A binder for this site on CutA, the divalent-cation tolerance protein of Candidatus Marinimicrobia, must cover a chemically mixed surface. Helices, strands and loops place carboxylates, lysines and hydroxyl groups beside isoleucines and aromatic rings. Burying the nonpolar groups means removing water from their polar neighbours, which then need other partners.

The target sequence is: MTEYVVLIISASSESESEEIISTLLNKRLIACANLSPKTTSSYWWKGSIEKADEFIITAKTRLSLVGKITEEVKIIHSYEVPEIIALPVLDGSRDYLDWLNDEITSDE

The starting antibody Fv is: VH: QVQLVQSGGGVVQPGRSLKLSCLASGYTFTNYLMNWVKQRPGRGLEWIGRINPLVDTKHYNQDFKDRFTISRDKSKNTLYLQMNSLRPEDTAVYYCARADNGTFIDWGQGTLVTVSS VL: DIQMTQSPSTLSASVGDRVTITCKASENHRSTLSWYQQKPGKAPKLLIYGTSKLQTGVPSRFSGSGSGTDFTLTISSLQPDDFATYYCGQSGFDPTTFGQGTKVEVK

A model of the two together, with the target as the first chain:
Amino acid sequence: MTEYVVLIISASSESESEEIISTLLNKRLIACANLSPKTTSSYWWKGSIEKADEFIITAKTRLSLVGKITEEVKIIHSYEVPEIIALPVLDGSRDYLDWLNDEITSDE
Amino acid sequence: QVQLVQSGGGVVQPGRSLKLSCLASGYTFTNYLMNWVKQRPGRGLEWIGRINPLVDTKHYNQDFKDRFTISRDKSKNTLYLQMNSLRPEDTAVYYCARADNGTFIDWGQGTLVTVSS
Amino acid sequence: DIQMTQSPSTLSASVGDRVTITCKASENHRSTLSWYQQKPGKAPKLLIYGTSKLQTGVPSRFSGSGSGTDFTLTISSLQPDDFATYYCGQSGFDPTTFGQGTKVEVK
């Protein structure tokens, strides 16, 4: 049973990424986040292959919080379809997972 | 039932300052980005900047960054625009707006500021 | 900065006409495109969000469409209440920018 996840969140700018990270940390919805340097994404959009500069947020949290996080990100995120996916944490060091659990809010 | 009620406008001389207010109700104030928008008489809409009321981060249109400051008071559900060193071209109606997913879904009624000698 | 260019700047029309307003973004982006209506002395009002989605309470004669950099607001049969100025807007890139406006006035 997967209790913790790594979230991958795409954002259009560094400032949008920082807004998302700050909001999620202040609400205790994530324990930590890494922000990538600027990347180039290629994707299908309304019948065409498009390219855009993007920023990737990698965050660690509890699986049960992903729904709430998605709602919070949607309010801030400027994309019509928020790009948020969760990858399961299969294992980790006990001290790290305990820290992760201690820093984030409990479920509702 | 969402309301954005604005106040604090008026007539001021060039070089003076004004602080505009926008009182929010009907939603959780800290959950949405808040914006200020300027509209000169007979002209279009010009974005001034936004604030995240939860974490107090701000982003400005460069045209306004030097003289205008956005702030908020979470306990009063109030957004502010501090305007310094006012000029005749600052004469405009100023709107506050609530953003959801980049869309300005609710607007205040607007506050007229007139900068005149 | 992303420039939003509206056409036409002014449009004269009669009640019952089909009205089309275009908005062109200077760059292709994935952000939502919104349309606002403003009457003299009033605040702007949201009509369309997400390029094509109708805001609650907006009559179904309004529709939005678009892809890439080209976006359209259509009023299928103009009503007396629809004489106003219309703006498109984007917030995906700072600064948030609006089109210069399209005034729809009585012919």

Residues are numbered sequentially along each chain, without an antibody numbering scheme. Each variant is compared with the parent sequence, meaning the best design up to that point. All structures and binding effects are computational estimates that await experimental testing.

## Heavy-chain p.Asp100Val

Predicted affinity is essentially unchanged by p.Asp100Val in CDR-H3. The aspartate only grazes target Lys74 and Ile75, and valine grazes Ile75 alone, while heavy-chain His59 gains packing against target Glu19. Neither side chain engages the target closely, which may explain why the charge matters so little. Asp100 stays.

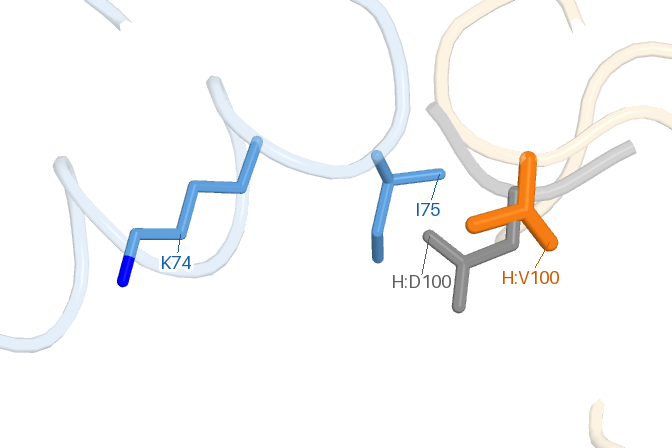
Heavy-chain p.Asp100Val beside target Lys74 and Ile75, with the old side chain gray, the new one orange and target residues blue. Here and below, any dashes link polar atoms that lie close in one sampled model; some don't hold up in repeat predictions, and the text doesn't count them.

## Light-chain p.Ser31Gly

With p.Ser31Gly in CDR-L1, predicted affinity rises. Serine packs against target Ser78, whereas glycine only brushes Ser78, Tyr79 and Glu80. The gains lie elsewhere: light-chain Thr32 forms a new hydrogen bond to the Ser78 backbone, the backbone of light-chain Gly92 also bonds to Ser78, and heavy-chain Leu33 meets target Ile76. Thr32 loses its packing on Glu80, as does light-chain Ser67 on target Lys46. Glycine's flexibility may let the interface settle differently, and it enters the parent sequence.

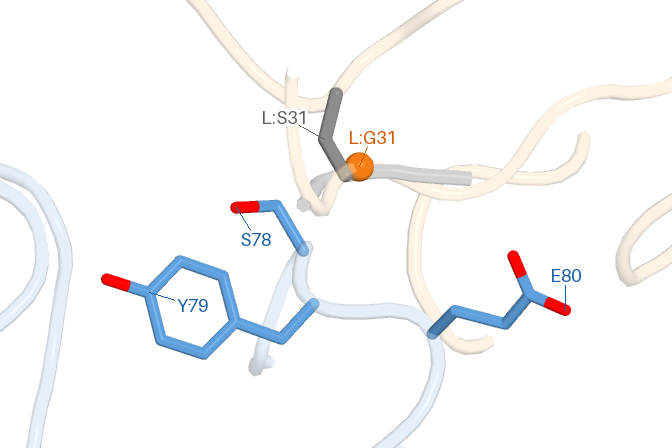
Light-chain p.Ser31Gly with target Ser78, Tyr79 and Glu80.

## Light-chain p.Phe93Tyr

The CDR-L3 replacement p.Phe93Tyr leaves predicted affinity about level. Phenylalanine has no persistent target contact, and tyrosine, with its added hydroxyl, reaches target Ser12. This packing apparently offers too little to matter, and Phe93 remains.

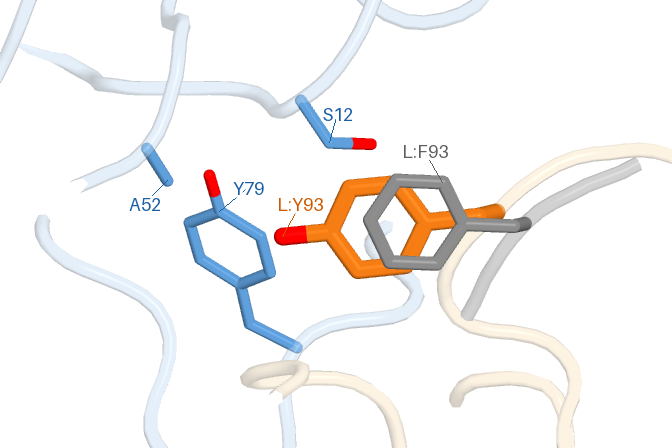
Light-chain p.Phe93Tyr with target Ser12, Ala52 and Tyr79.

## Light-chain p.Gly92Asp

Predicted affinity falls sharply with p.Gly92Asp in CDR-L3. The glycine backbone hydrogen-bonds to target Ser78 in the parent sequence, but the variant yields no reliable binding arrangement to compare. A carboxylate may be too large or too costly to bury here, or the loop may need a conformation that favors glycine. Gly92 is retained.

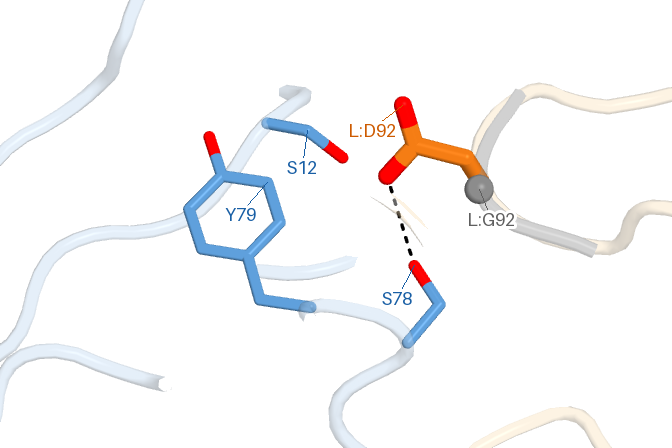
Light-chain p.Gly92Asp with target Ser12, Ser78 and Tyr79.

## Light-chain p.Gly31Thr

For p.Gly31Thr in CDR-L1, predicted affinity holds steady. Threonine turns glycine's glancing contacts into packing on target Ser78 and Tyr79. In the light chain, Arg30 gains a salt bridge to target Glu83, Thr32 packs on Glu80, and Asp94 hydrogen-bonds to Ser15. Against this, the light-chain Gly92 bond to Ser78 disappears, along with packing of heavy-chain Leu33 on Ile76 and Asn52 on Glu19.

These changes appear to cancel, and Gly31 stays. Since threonine matches glycine, small size alone cannot explain glycine's advantage over serine.

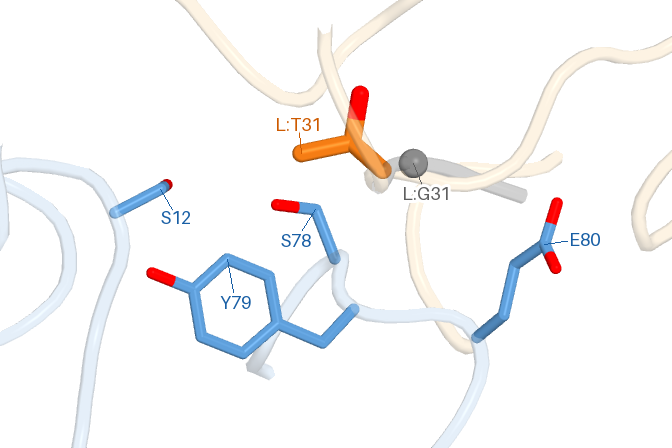
Light-chain p.Gly31Thr with target Ser12, Ser78, Tyr79 and Glu80.

## Heavy-chain p.Gly102Met

Predicted affinity increases with p.Gly102Met in CDR-H3. Glycine lies at the fringe of target Ile75 and His77, while methionine extends to pack against Ser78. Light-chain Thr32 regains its packing on target Glu80, although both it and light-chain Gly92 lose a hydrogen bond to Ser78. The flexible, nonpolar side chain plausibly fills space that glycine leaves empty, outweighing those losses. Met102 is carried forward.

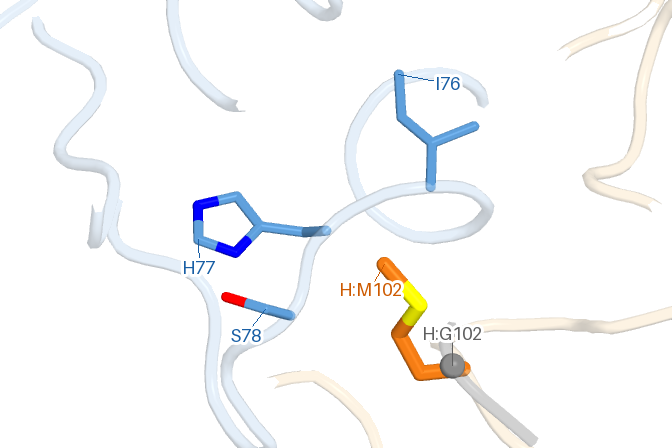
Heavy-chain p.Gly102Met with target Ile76, His77 and Ser78.

## Heavy-chain p.Asn52Gln

Lengthening a CDR-H2 amide through p.Asn52Gln gives a lower predicted affinity. Asparagine hydrogen-bonds to target Glu19 and Thr23 and packs on Glu19. Glutamine keeps the packing and the Thr23 bond, but bonds to Glu19 through that residue's backbone.

The surroundings shift too. Heavy-chain Leu33 moves from target Ile76 to Glu19, and heavy-chain Arg50 gains contacts with Ser15 and Glu19. Heavy-chain Thr57 loses its Glu19 bond, and light-chain Asn28 its packing on target Glu50. One extra methylene seems to upset a closely spaced polar network, so Asn52 is kept.

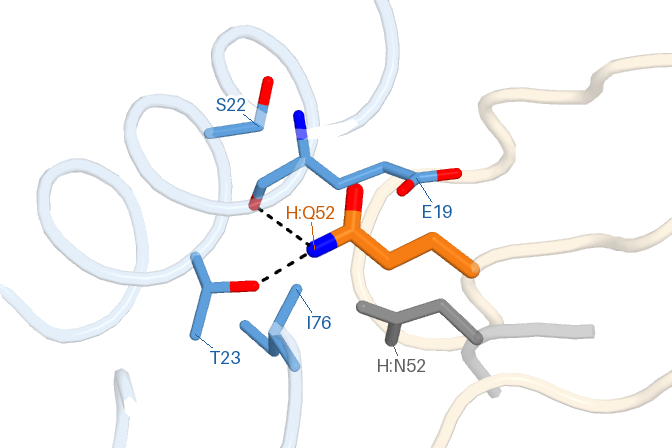
Heavy-chain p.Asn52Gln with target Glu19, Ser22, Thr23 and Ile76.

## Heavy-chain p.Leu33Tyr

No appreciable change in predicted affinity follows p.Leu33Tyr in CDR-H1. Tyrosine preserves leucine's packing on target Ile76 and adds both packing and a hydrogen bond to Glu19. Heavy-chain His59 also bonds to Glu19, while heavy-chain Asn52 stops packing against it. New bonds to a carboxylate may only repay the cost of displacing its water. The parent sequence keeps Leu33.

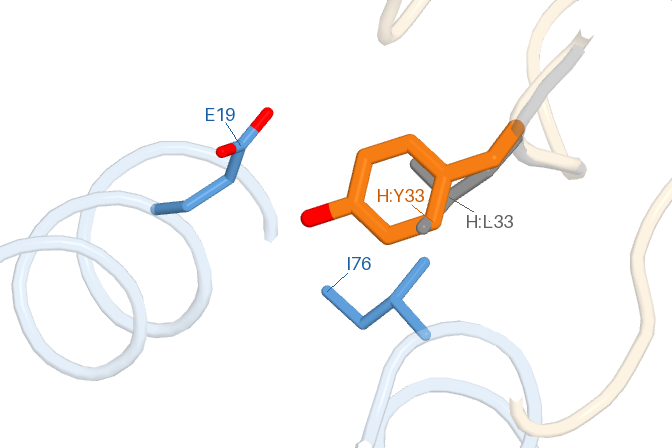
Heavy-chain p.Leu33Tyr with target Glu19 and Ile76.

## Heavy-chain p.Ala99Met

The replacement p.Ala99Met, at the base of CDR-H3, produces a large decrease in predicted affinity. Alanine makes only marginal contact with target Ile75, and with methionine the complex cannot be modelled with confidence. The contacts do not explain this, though a long side chain could crowd the antibody's own interior and displace the loop. Ala99 remains.

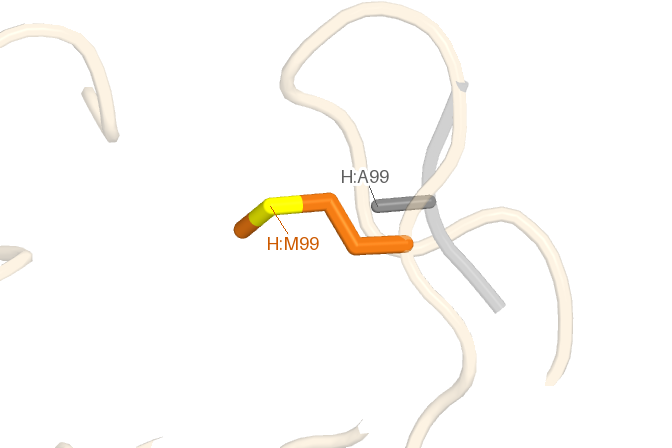
Heavy-chain p.Ala99Met, with no target residue near enough to be drawn.

## Light-chain p.Arg30Tyr

Predicted affinity is much lower with p.Arg30Tyr in CDR-L1. Arginine packs against target Tyr43 and Tyr79, forms a salt bridge with Glu54, and hydrogen-bonds to Tyr79, while its backbone pairs with that of Glu80. No dependable pose emerges for the variant. Tyrosine offers an aromatic surface but lacks the positive charge and flexible reach that probably suit this acidic, aromatic patch. Arg30 is retained.

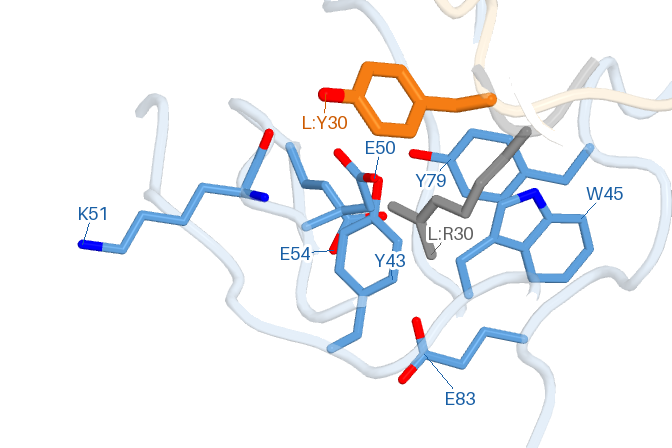
Light-chain p.Arg30Tyr laid onto the pose of the parent sequence, with target Tyr43, Trp45, Glu50, Lys51, Glu54, Tyr79 and Glu83.

## Heavy-chain p.Thr57Ile

In CDR-H2, p.Thr57Ile yields a higher predicted affinity. Threonine's hydrogen bond to target Glu19 gives way to isoleucine packing on the same residue, and heavy-chain His59 becomes a hydrogen-bond partner for Glu19. Glutamate has a hydrocarbon stem as well as a charged tip, and the new arrangement may accommodate both. The His59 bond alone is an unlikely explanation, because it also appears with p.Leu33Tyr. Ile57 joins the parent sequence.

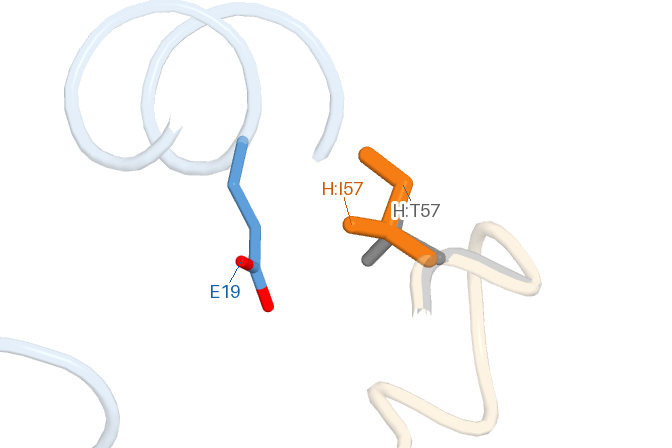
Heavy-chain p.Thr57Ile with target Glu19.

## Light-chain p.Phe93Tyr in a later background

Repeated alongside heavy-chain Met102 and Ile57, p.Phe93Tyr again leaves predicted affinity about the same. This time neither ring maintains contact with the target, suggesting that this CDR-L3 side chain is peripheral to the interface. Phe93 stays.

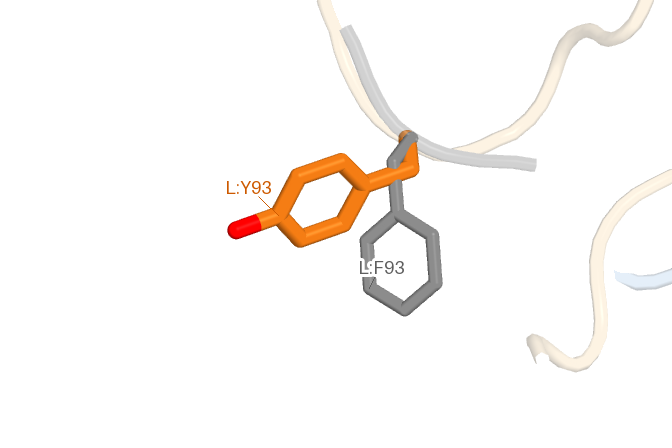
Light-chain p.Phe93Tyr, with no target residue within drawing range.

## Heavy-chain p.Asn31Asp

Predicted affinity scarcely moves with p.Asn31Asp in CDR-H1. The asparagine hydrogen bond to target Lys27 becomes a salt bridge, but the new negative charge also lies close to target Glu72. Attraction and repulsion probably offset each other, and the neutral Asn31 is kept.

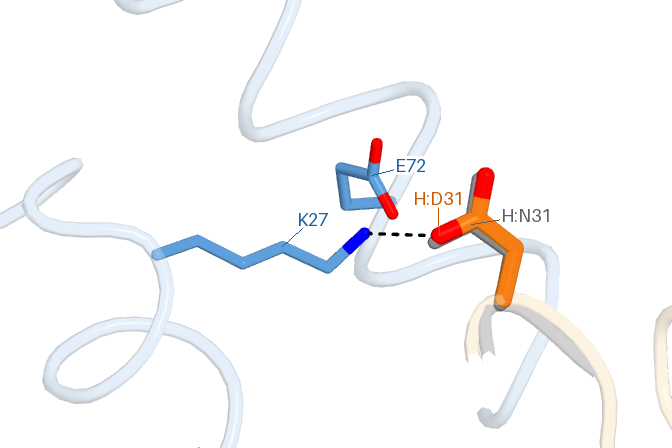
Heavy-chain p.Asn31Asp with target Lys27 and Glu72.

## Heavy-chain p.Asn52His

With p.Asn52His in CDR-H2, predicted affinity decreases. Histidine preserves the hydrogen bond to target Thr23 and packs on Ile76, but gives up asparagine's bond and packing with Glu19. Like glutamine, it is larger than asparagine and fails to reproduce the original Glu19 interaction, which suggests that the short amide has the best geometry of the three. Asn52 remains.

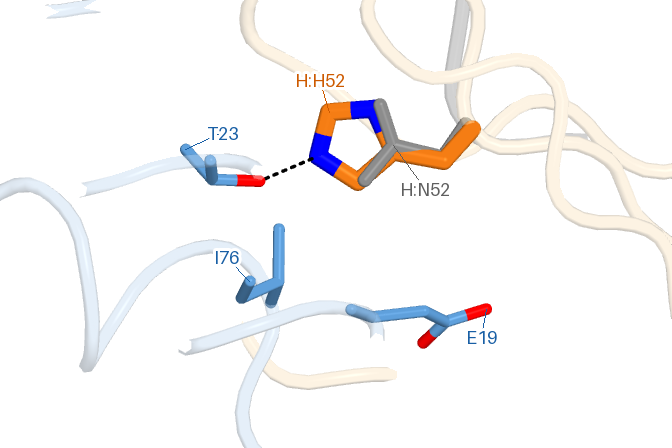
Heavy-chain p.Asn52His with target Glu19, Thr23 and Ile76.

## Light-chain p.Gly31Pro

Predicted affinity falls when p.Gly31Pro is introduced into CDR-L1. Proline packs on target Ser78, which glycine only skims, and light-chain Lys53 gains a salt bridge to Glu80. However, the preceding light-chain residues lose contacts: Asn28 its packing on target Glu50, His29 its backbone bond to Trp45, and Arg30 its backbone pairing with Glu80. The proline ring likely restricts a loop shape that glycine, serine and threonine can more readily adopt. Gly31 is retained.

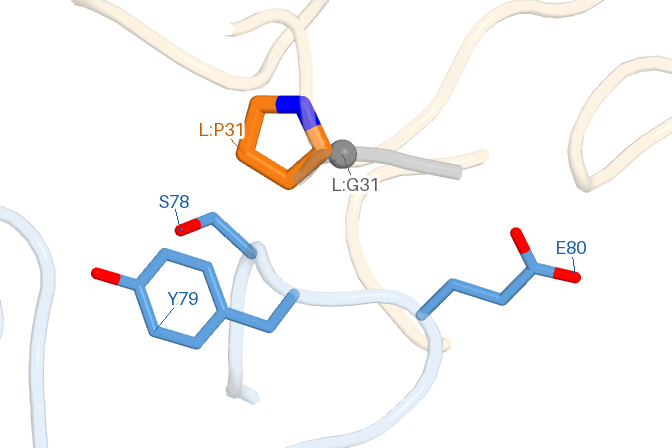
Light-chain p.Gly31Pro with target Ser78, Tyr79 and Glu80.

## The resulting design and the demands of the site

The best design combines light-chain p.Ser31Gly with heavy-chain p.Gly102Met/p.Thr57Ile. Its interface is modelled with confidence, and its predicted affinity is far higher than that of the starting antibody.

Its sequence is: VH: QVQLVQSGGGVVQPGRSLKLSCLASGYTFTNYLMNWVKQRPGRGLEWIGRINPLVDIKHYNQDFKDRFTISRDKSKNTLYLQMNSLRPEDTAVYYCARADNMTFIDWGQGTLVTVSS VL: DIQMTQSPSTLSASVGDRVTITCKASENHRGTLSWYQQKPGKAPKLLIYGTSKLQTGVPSRFSGSGSGTDFTLTISSLQPDDFATYYCGQSGFDPTTFGQGTKVEVK

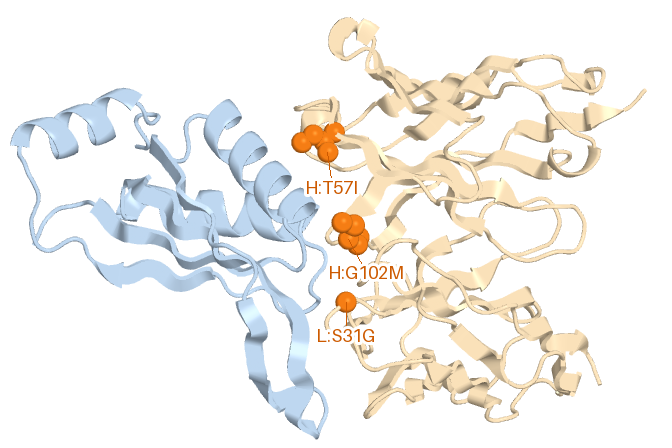
The whole final complex, with the target pale blue, the binder pale orange and side chains that differ from the start as orange spheres.

Along the target helix bearing Glu19 and Thr23, the predictions favor a short amide at heavy-chain position 52, bonding to both residues, and a branched nonpolar side chain at 57, with His59 providing another polar partner for Glu19. Heavy-chain Leu54 and Val55 cover the stretch from Ser22 to Lys27, and a neutral amide at heavy-chain 31 suffices for Lys27.

Around target Ile75 to Tyr79, heavy-chain Tyr32 and Leu33 pack on the isoleucines and Asn101 bonds to the backbone. A flexible nonpolar side chain is favored at heavy-chain 102, against His77 and Ser78. The patch formed by target Tyr43, Glu54 and Tyr79 is best served, in these models, by light-chain Arg30, with glycine or threonine following it at 31.

The predictions argue against bulk at heavy-chain 99, larger polar residues at heavy-chain 52, and, in the light chain, tyrosine at 30, proline at 31 or aspartate at 92. They favor added nonpolar packing where there is room, provided that target Glu19 keeps polar partners and CDR-L1 keeps its backbone hydrogen bonds.